Q: The target is a YgiT-type zinc finger domain-containing protein from Campylobacterota, possibly just one domain of it: MQISMTKCPICNGIKELSSVTFTVDLGTNLIVVRNTPAMVCSSCGEEWINDETSESLEQVVLEAKAKNRMIEVVDFVLENVA

The starting binder is a nanobody, numbered sequentially along its chain: EVQLVESGGGLVQPGGSLRLSCTASGMILGNQSMGWYRQAPGNQRELAATILSNGRLYYADSVKGRFTISRDKNTVYLQMNSLKPEDTAVYYCHLRDASSYYDGDGYWGQGTQVTVSS

In silico complex, binder last:
């Protein structure tokens, strides 16, 4: 069955292209990536991040973790921007 | 690896109560939601309740006012009150992070049976 890619599978609301704050709490480090692209349900607020963005987030998190700071806040940057 | 361990299911009379718990272990990346789906025999698995990645609570209409979801660190609880025979199902703990893009992505528990019968 075709279901609109904009339909939220949790609450049947509408997913819209937006920006979110992505937060990783590793216990010893808090890493925050601002302005992360995502589809966000306008009704319930759940977030869906595609594979390309997720790959970039993983790199940002690894680099921030290596800096060994208790709190790190960065802006999202798409990997491989040429 | 993330593993989910569920407990608290069982047999209860209509009008009774049960509390389910689910503990996640392993490294979990951020912006995650954690909650409960259920599946009665012959039916599709359906969302019952979840704590969304932004901390908001979501309940299916069929359980609103009777079920309460809560979280303490890596453990999520489902308090089920005023249980009805229609609540009979296998209840599955589910954890997803935002990168879990498709239905069924993320991590699932093994399921715990809840039976509401006289």

Where do they meet?

A: Mainly along the target's strands at Val20 to Val24 and Gly45 to Ile49, with neighbouring loops carrying Ile10, Cys11 and Ser42 to Cys44. All three binder CDRs take part, as does framework Leu47. Every structure and outcome here is computed, and none is measured.

Q: Is the binder mutant Leu52His/Asn54Leu/Arg56Trp something I'd regret ordering?

A: Probably; predicted binding gets far worse. In CDR2, Leu52 rests against target Ile10, Cys44 and Glu46, Asn54 grazes the site, and Arg56 hydrogen-bonds to the backbone of target Ser43 and Cys44. Tryptophan may be unable to replace those bonds, but the mutant has no reliable pose and no substitution can be singled out.

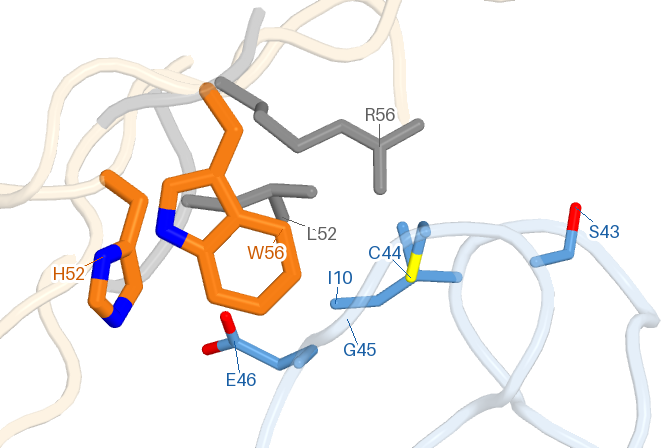
Arg56Trp and Leu52His near target Ile10 and Ser43 to Glu46, with old side chains gray, new ones orange and target residues blue. Here and below, any dashes link polar atoms that lie close in one sampled model; the text goes by what most predictions agree on, which may be fewer bonds.

Q: Would Gly30Asn likely compromise the binder's hold?

A: Yes, the predicted hold weakens. Gly30, in CDR1, only brushes target Phe22 to Val24, so its contacts explain little. The loop may need glycine's small size or backbone freedom.

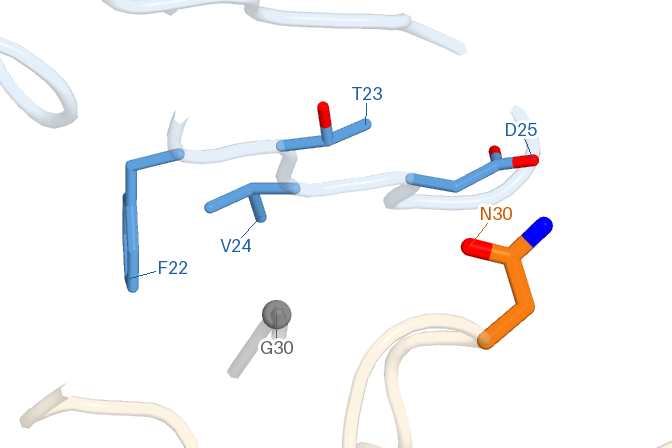
Gly30Asn beside target Phe22 to Asp25.

Q: Is binding enhanced by Arg96Asn?

A: No, it is predicted to diminish. Arg96, in CDR3, forms a salt bridge with target Glu46, hydrogen-bonds to the Glu47 backbone and lies against Trp48. Short, neutral asparagine presumably lacks both the reach and the charge.

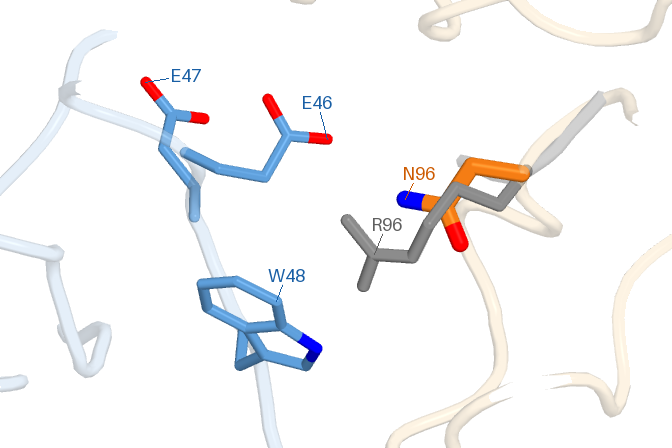
Arg96Asn beside target Glu46, Glu47 and Trp48.

Q: Is Tyr58Thr worse at binding than the incumbent, the best design so far?

A: Yes, worse in the prediction. This CDR2 tyrosine covers target Ile10 and Cys11 and hydrogen-bonds to the Ile10 backbone. Threonine keeps a hydroxyl but probably cannot span the gap.

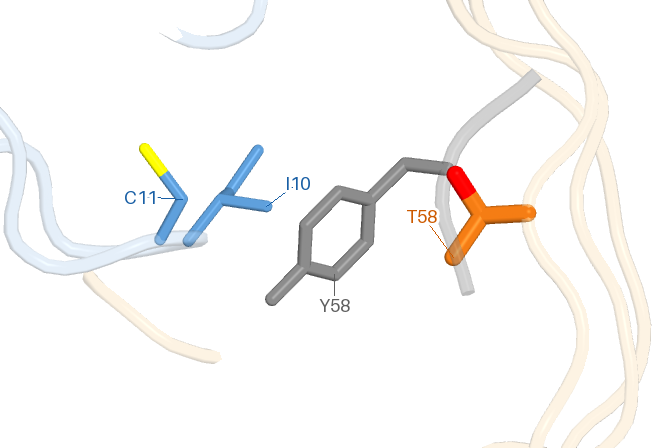
Tyr58Thr beside target Ile10 and Cys11.

Q: Say whether Ser33Ala hurts or helps.

A: It hurts predicted binding. Ser33, in CDR1, hydrogen-bonds to target Glu46. Alanine removes just the hydroxyl, which suggests that this bond matters.

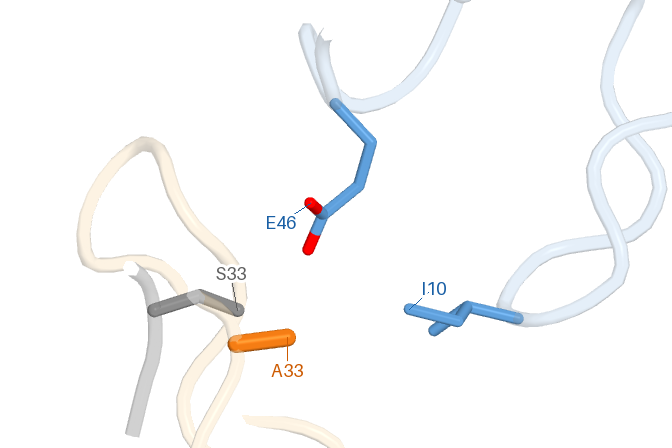
Ser33Ala near target Ile10 and Glu46.

Q: Would I regret ordering Ser53Ala/Asn54Glu/Ser99Gln?

A: Probably; computed binding falls sharply. Binder Ser53 bonds to target Glu46 through both side chain and backbone, while Asn54 and CDR3's Ser99 make only glancing contact. Losing a hydroxyl and adding negative charge near target Glu46 could both cost, though their effects cannot be separated from the glutamine's.

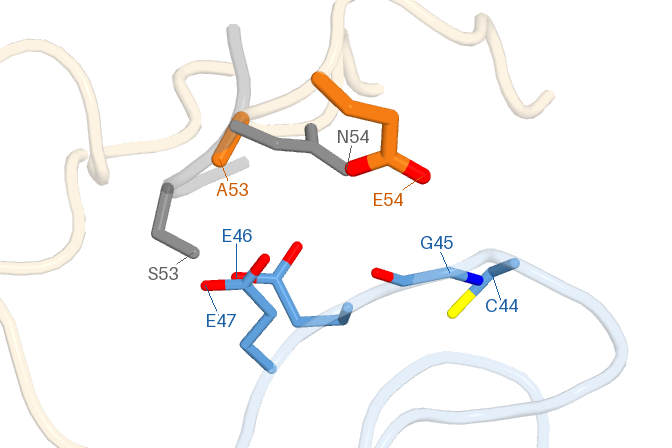
Ser53Ala and Asn54Glu near target Cys44 to Glu47.

Q: Would Tyr101Met likely loosen the hold?

A: Unlikely; the modelled hold tightens, and this mutant becomes the incumbent. Tyr101, in CDR3, lies against target Met5, Trp48, Ile49 and Asn50, whereas methionine meets Ser54 and Glu58. Binder Ser99 gains contact with target Phe22, while binder Tyr58 loses its hydrogen bond to target Ile10. A flexible side chain may let CDR3 settle better.

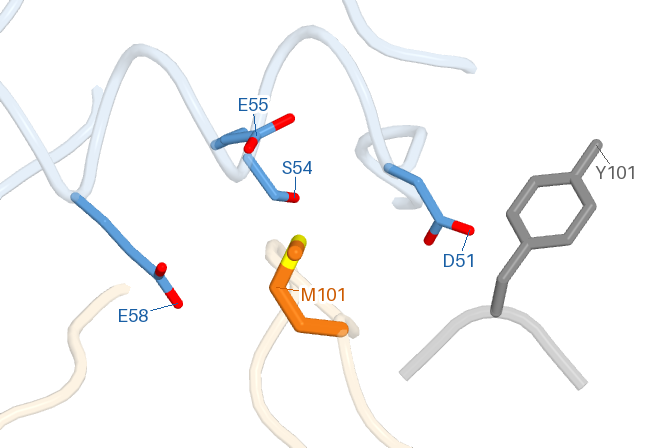
Tyr101Met near target Asp51, Ser54, Glu55 and Glu58.

Q: Does Arg56Ser enhance binding?

A: No, predicted binding is greatly diminished. In this incumbent, Arg56 merely skims target Cys44, so the contacts don't explain the loss. Its positive charge might help near this acidic site.

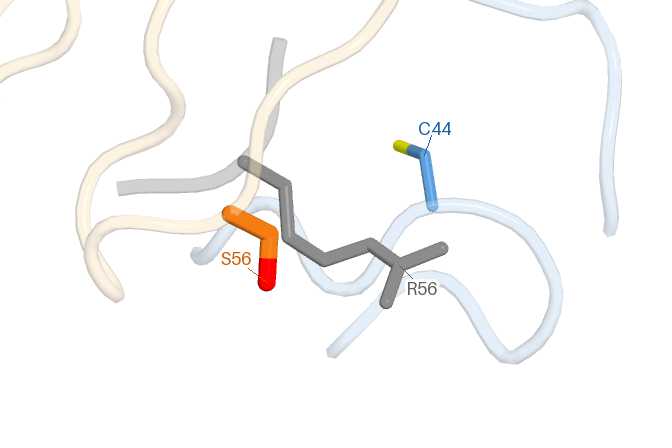
Arg56Ser beside target Cys44.

Q: Does Ser99Val bind worse than the incumbent?

A: Yes, it is predicted to be far worse. Binder Ser99 sits against target Phe22, Ile49 and Ser54, a largely hydrophobic patch that looks suitable for valine. Yet no dependable pose emerges, perhaps because this version of the loop cannot accommodate a branched side chain.

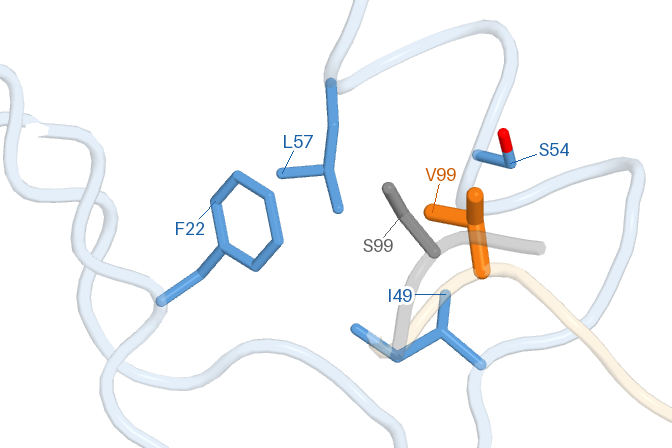
Ser99Val near target Phe22, Ile49, Ser54 and Leu57.

Q: Does Leu52Val/Asp97Leu/Ser99Val hurt or help?

A: It helps predicted binding, and all three substitutions join Met101 in the new incumbent. Binder Val99 occupies the same patch as the serine. Val52 loosens leucine's contact with target Cys44 and Glu46, and Leu97 has no lasting contact where aspartate grazed target Phe22.

The pose shifts. Binder Leu47, Arg56 and Tyr58 gain contact with target Ile10, Gly45 and Cys44, respectively, while binder Ser53 and Asn54 lose hydrogen bonds to target Glu46 and Cys44. Since Ser99Val alone fares badly, one or both companions may let it fit.

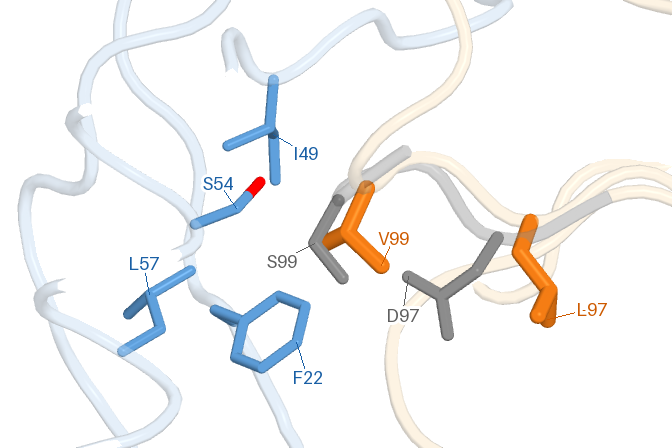
Ser99Val and Asp97Leu with target Phe22, Ile49, Ser54 and Leu57.

Q: Is Asn31Val/Val52Leu/Val99Ser an order I'd regret?

A: Probably; expected binding is much poorer. Asn31, in CDR1, hydrogen-bonds to target Glu47 and the backbone of Thr21 and Thr23, and leans on Phe22. Valine keeps none of this. Binder Leu52 meets target Ile10 and Glu46, but Ser99 makes only faint contacts.

The binder moves, bringing its Ile28 and Leu29 against target Leu57, Glu58 and Leu62 and breaking its Ser33 bond to target Glu46. Losing Asn31 is a plausible cause, though the two reversions confound it.

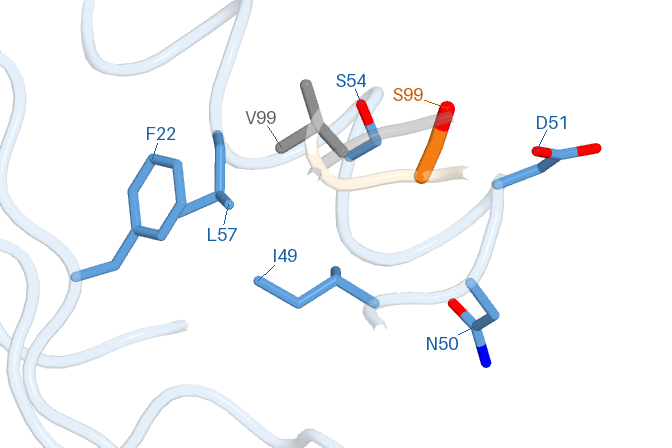
Val99Ser near target Phe22, Ile49 to Asp51, Ser54 and Leu57.

Q: Would Arg96Gln/Ser100Gln/Met101Ser compromise the hold?

A: Yes, severely, according to the prediction. Binder Ser100 has no stable contact, and Met101 now only brushes target Trp48. Suspicion falls on losing the Arg96 salt bridge to target Glu46, consistent with Arg96Asn, although the other changes could contribute.

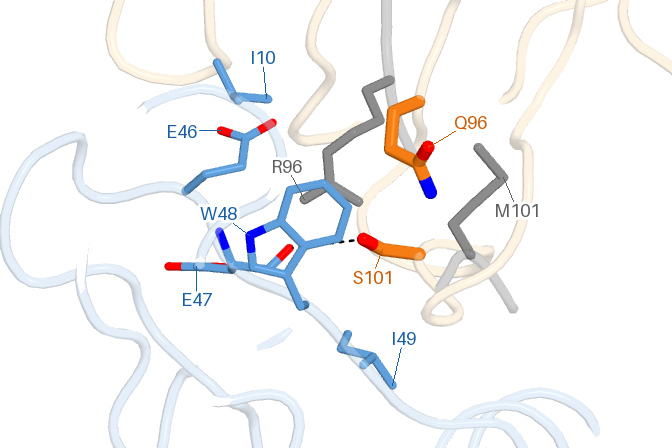
Arg96Gln and Met101Ser near target Ile10 and Glu46 to Ile49.

Q: Is binding enhanced by Ala98Pro/Val99Ser/Met101Ser?

A: No, computed binding drops steeply. Binder Ala98 nestles against target Glu47 and Ile49, pairing backbone to backbone with the latter. Proline has no amide hydrogen and restricts the loop, so it could disrupt that pairing. The serines also remove hydrophobic bulk from CDR3, leaving the cause uncertain.

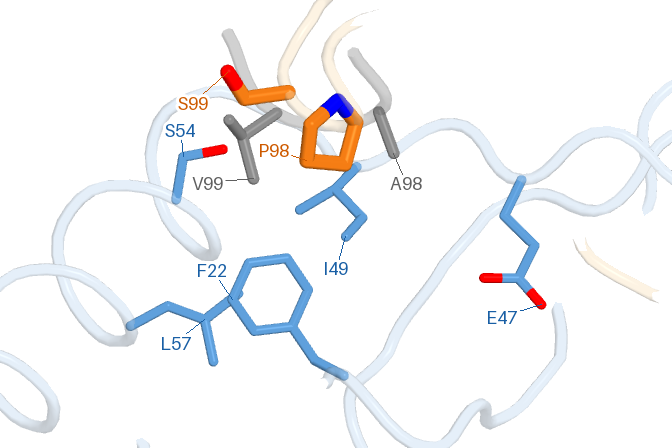
Ala98Pro and Val99Ser near target Phe22, Glu47, Ile49, Ser54 and Leu57.

Q: Is Ser33Lys a worse binder than the incumbent?

A: Yes, far worse as modelled. Lysine might seem a natural partner for target Glu46, but serine already reaches it, so a long side chain probably crowds the interface. Together with Ser33Ala, this suggests a need for something both small and polar.

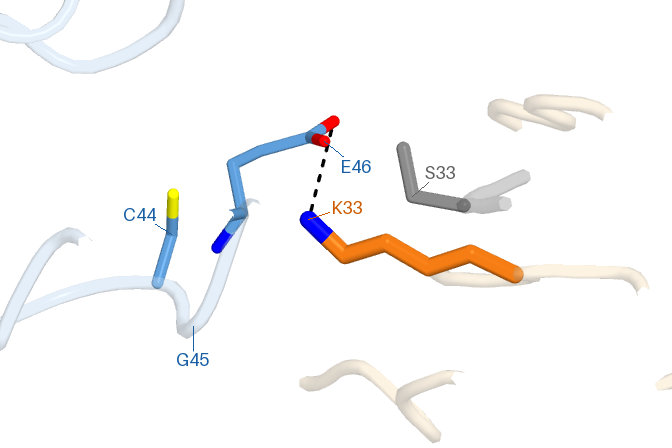
Ser33Lys near target Cys44, Gly45 and Glu46.

Q: Say whether Leu29Ser/Arg56Asp/Tyr58Asp hurts or helps.

A: It hurts predicted binding badly. Binder Leu29 touches target Val24. Binder Arg56 now bonds to the backbone of target Ser42 and Ser43, and binder Tyr58 covers target Cys11, Ser43 and Cys44. The mutant shortens all three side chains and brings negative charge to an acidic site, any of which might contribute.

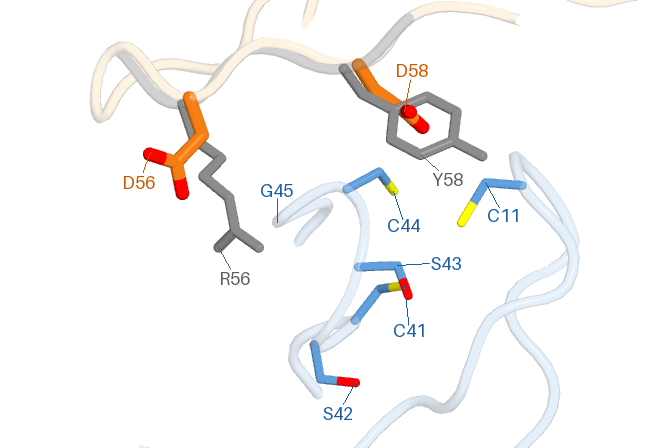
Arg56Asp and Tyr58Asp near target Cys11 and Cys41 to Gly45.

Q: Would I regret ordering Tyr102Asn?

A: Not really; predicted binding is about the same, and the incumbent stays. Tyr102, in CDR3, rests against target Asp51, while asparagine makes no persistent contact. Binder Leu47 picks up target Cys11. The ring's contact appears dispensable.

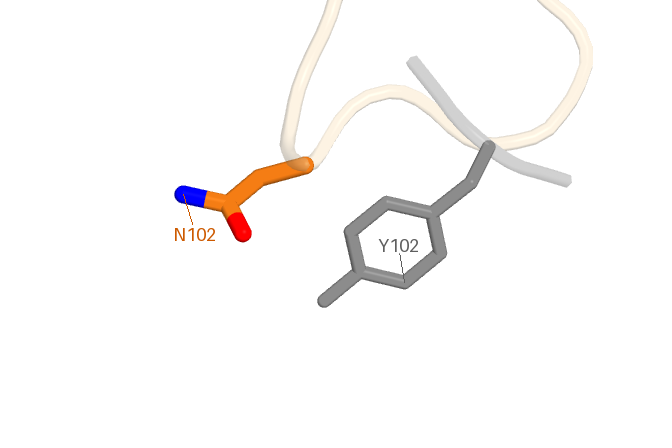
Tyr102Asn, with no target residue close enough to be drawn.

Q: Which design is best overall?

A: Leu52Val/Asp97Leu/Ser99Val/Tyr101Met. It is predicted to bind far better than the start, with moderate confidence in its interface: EVQLVESGGGLVQPGGSLRLSCTASGMILGNQSMGWYRQAPGNQRELAATIVSNGRLYYADSVKGRFTISRDKNTVYLQMNSLKPEDTAVYYCHLRLAVSMYDGDGYWGQGTQVTVSS

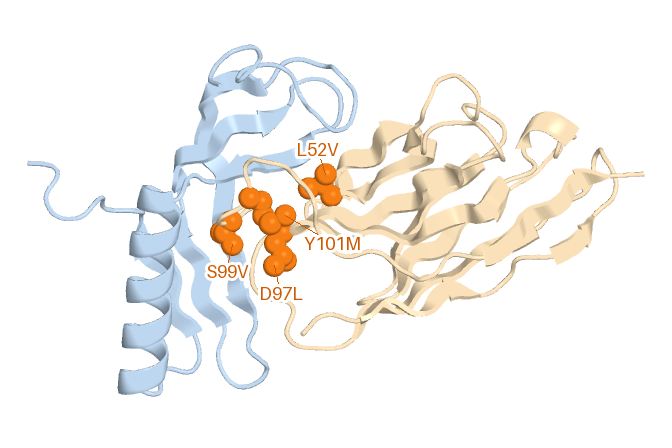
The whole final complex, with the target pale blue, the binder pale orange and side chains that differ from the start as orange spheres.

Q: What does this target want from a binder?

A: The predictions favor a polar core around target Glu46, with binder Arg96 supplying reach and charge and Ser33 a compact hydroxyl. Binder Asn31 and Ala98 appear to secure the target's strands through backbone hydrogen bonds, though neither is changed alone. At the target's cysteine-bearing loops, the favored binder residues are a long, basic Arg56 and an aromatic Tyr58.

In the binder's CDR3, methionine is preferred to tyrosine at 101, and Val99 suits target Phe22 and Ile49, but is favored only in the company of Val52 and Leu97. Binder position 102 looks tolerant. The predictions argue against replacing binder Gly30, lengthening Ser33, neutralizing Arg96 or shortening Arg56 or Tyr58, and less directly against proline at 98 or added acidic residues in CDR2.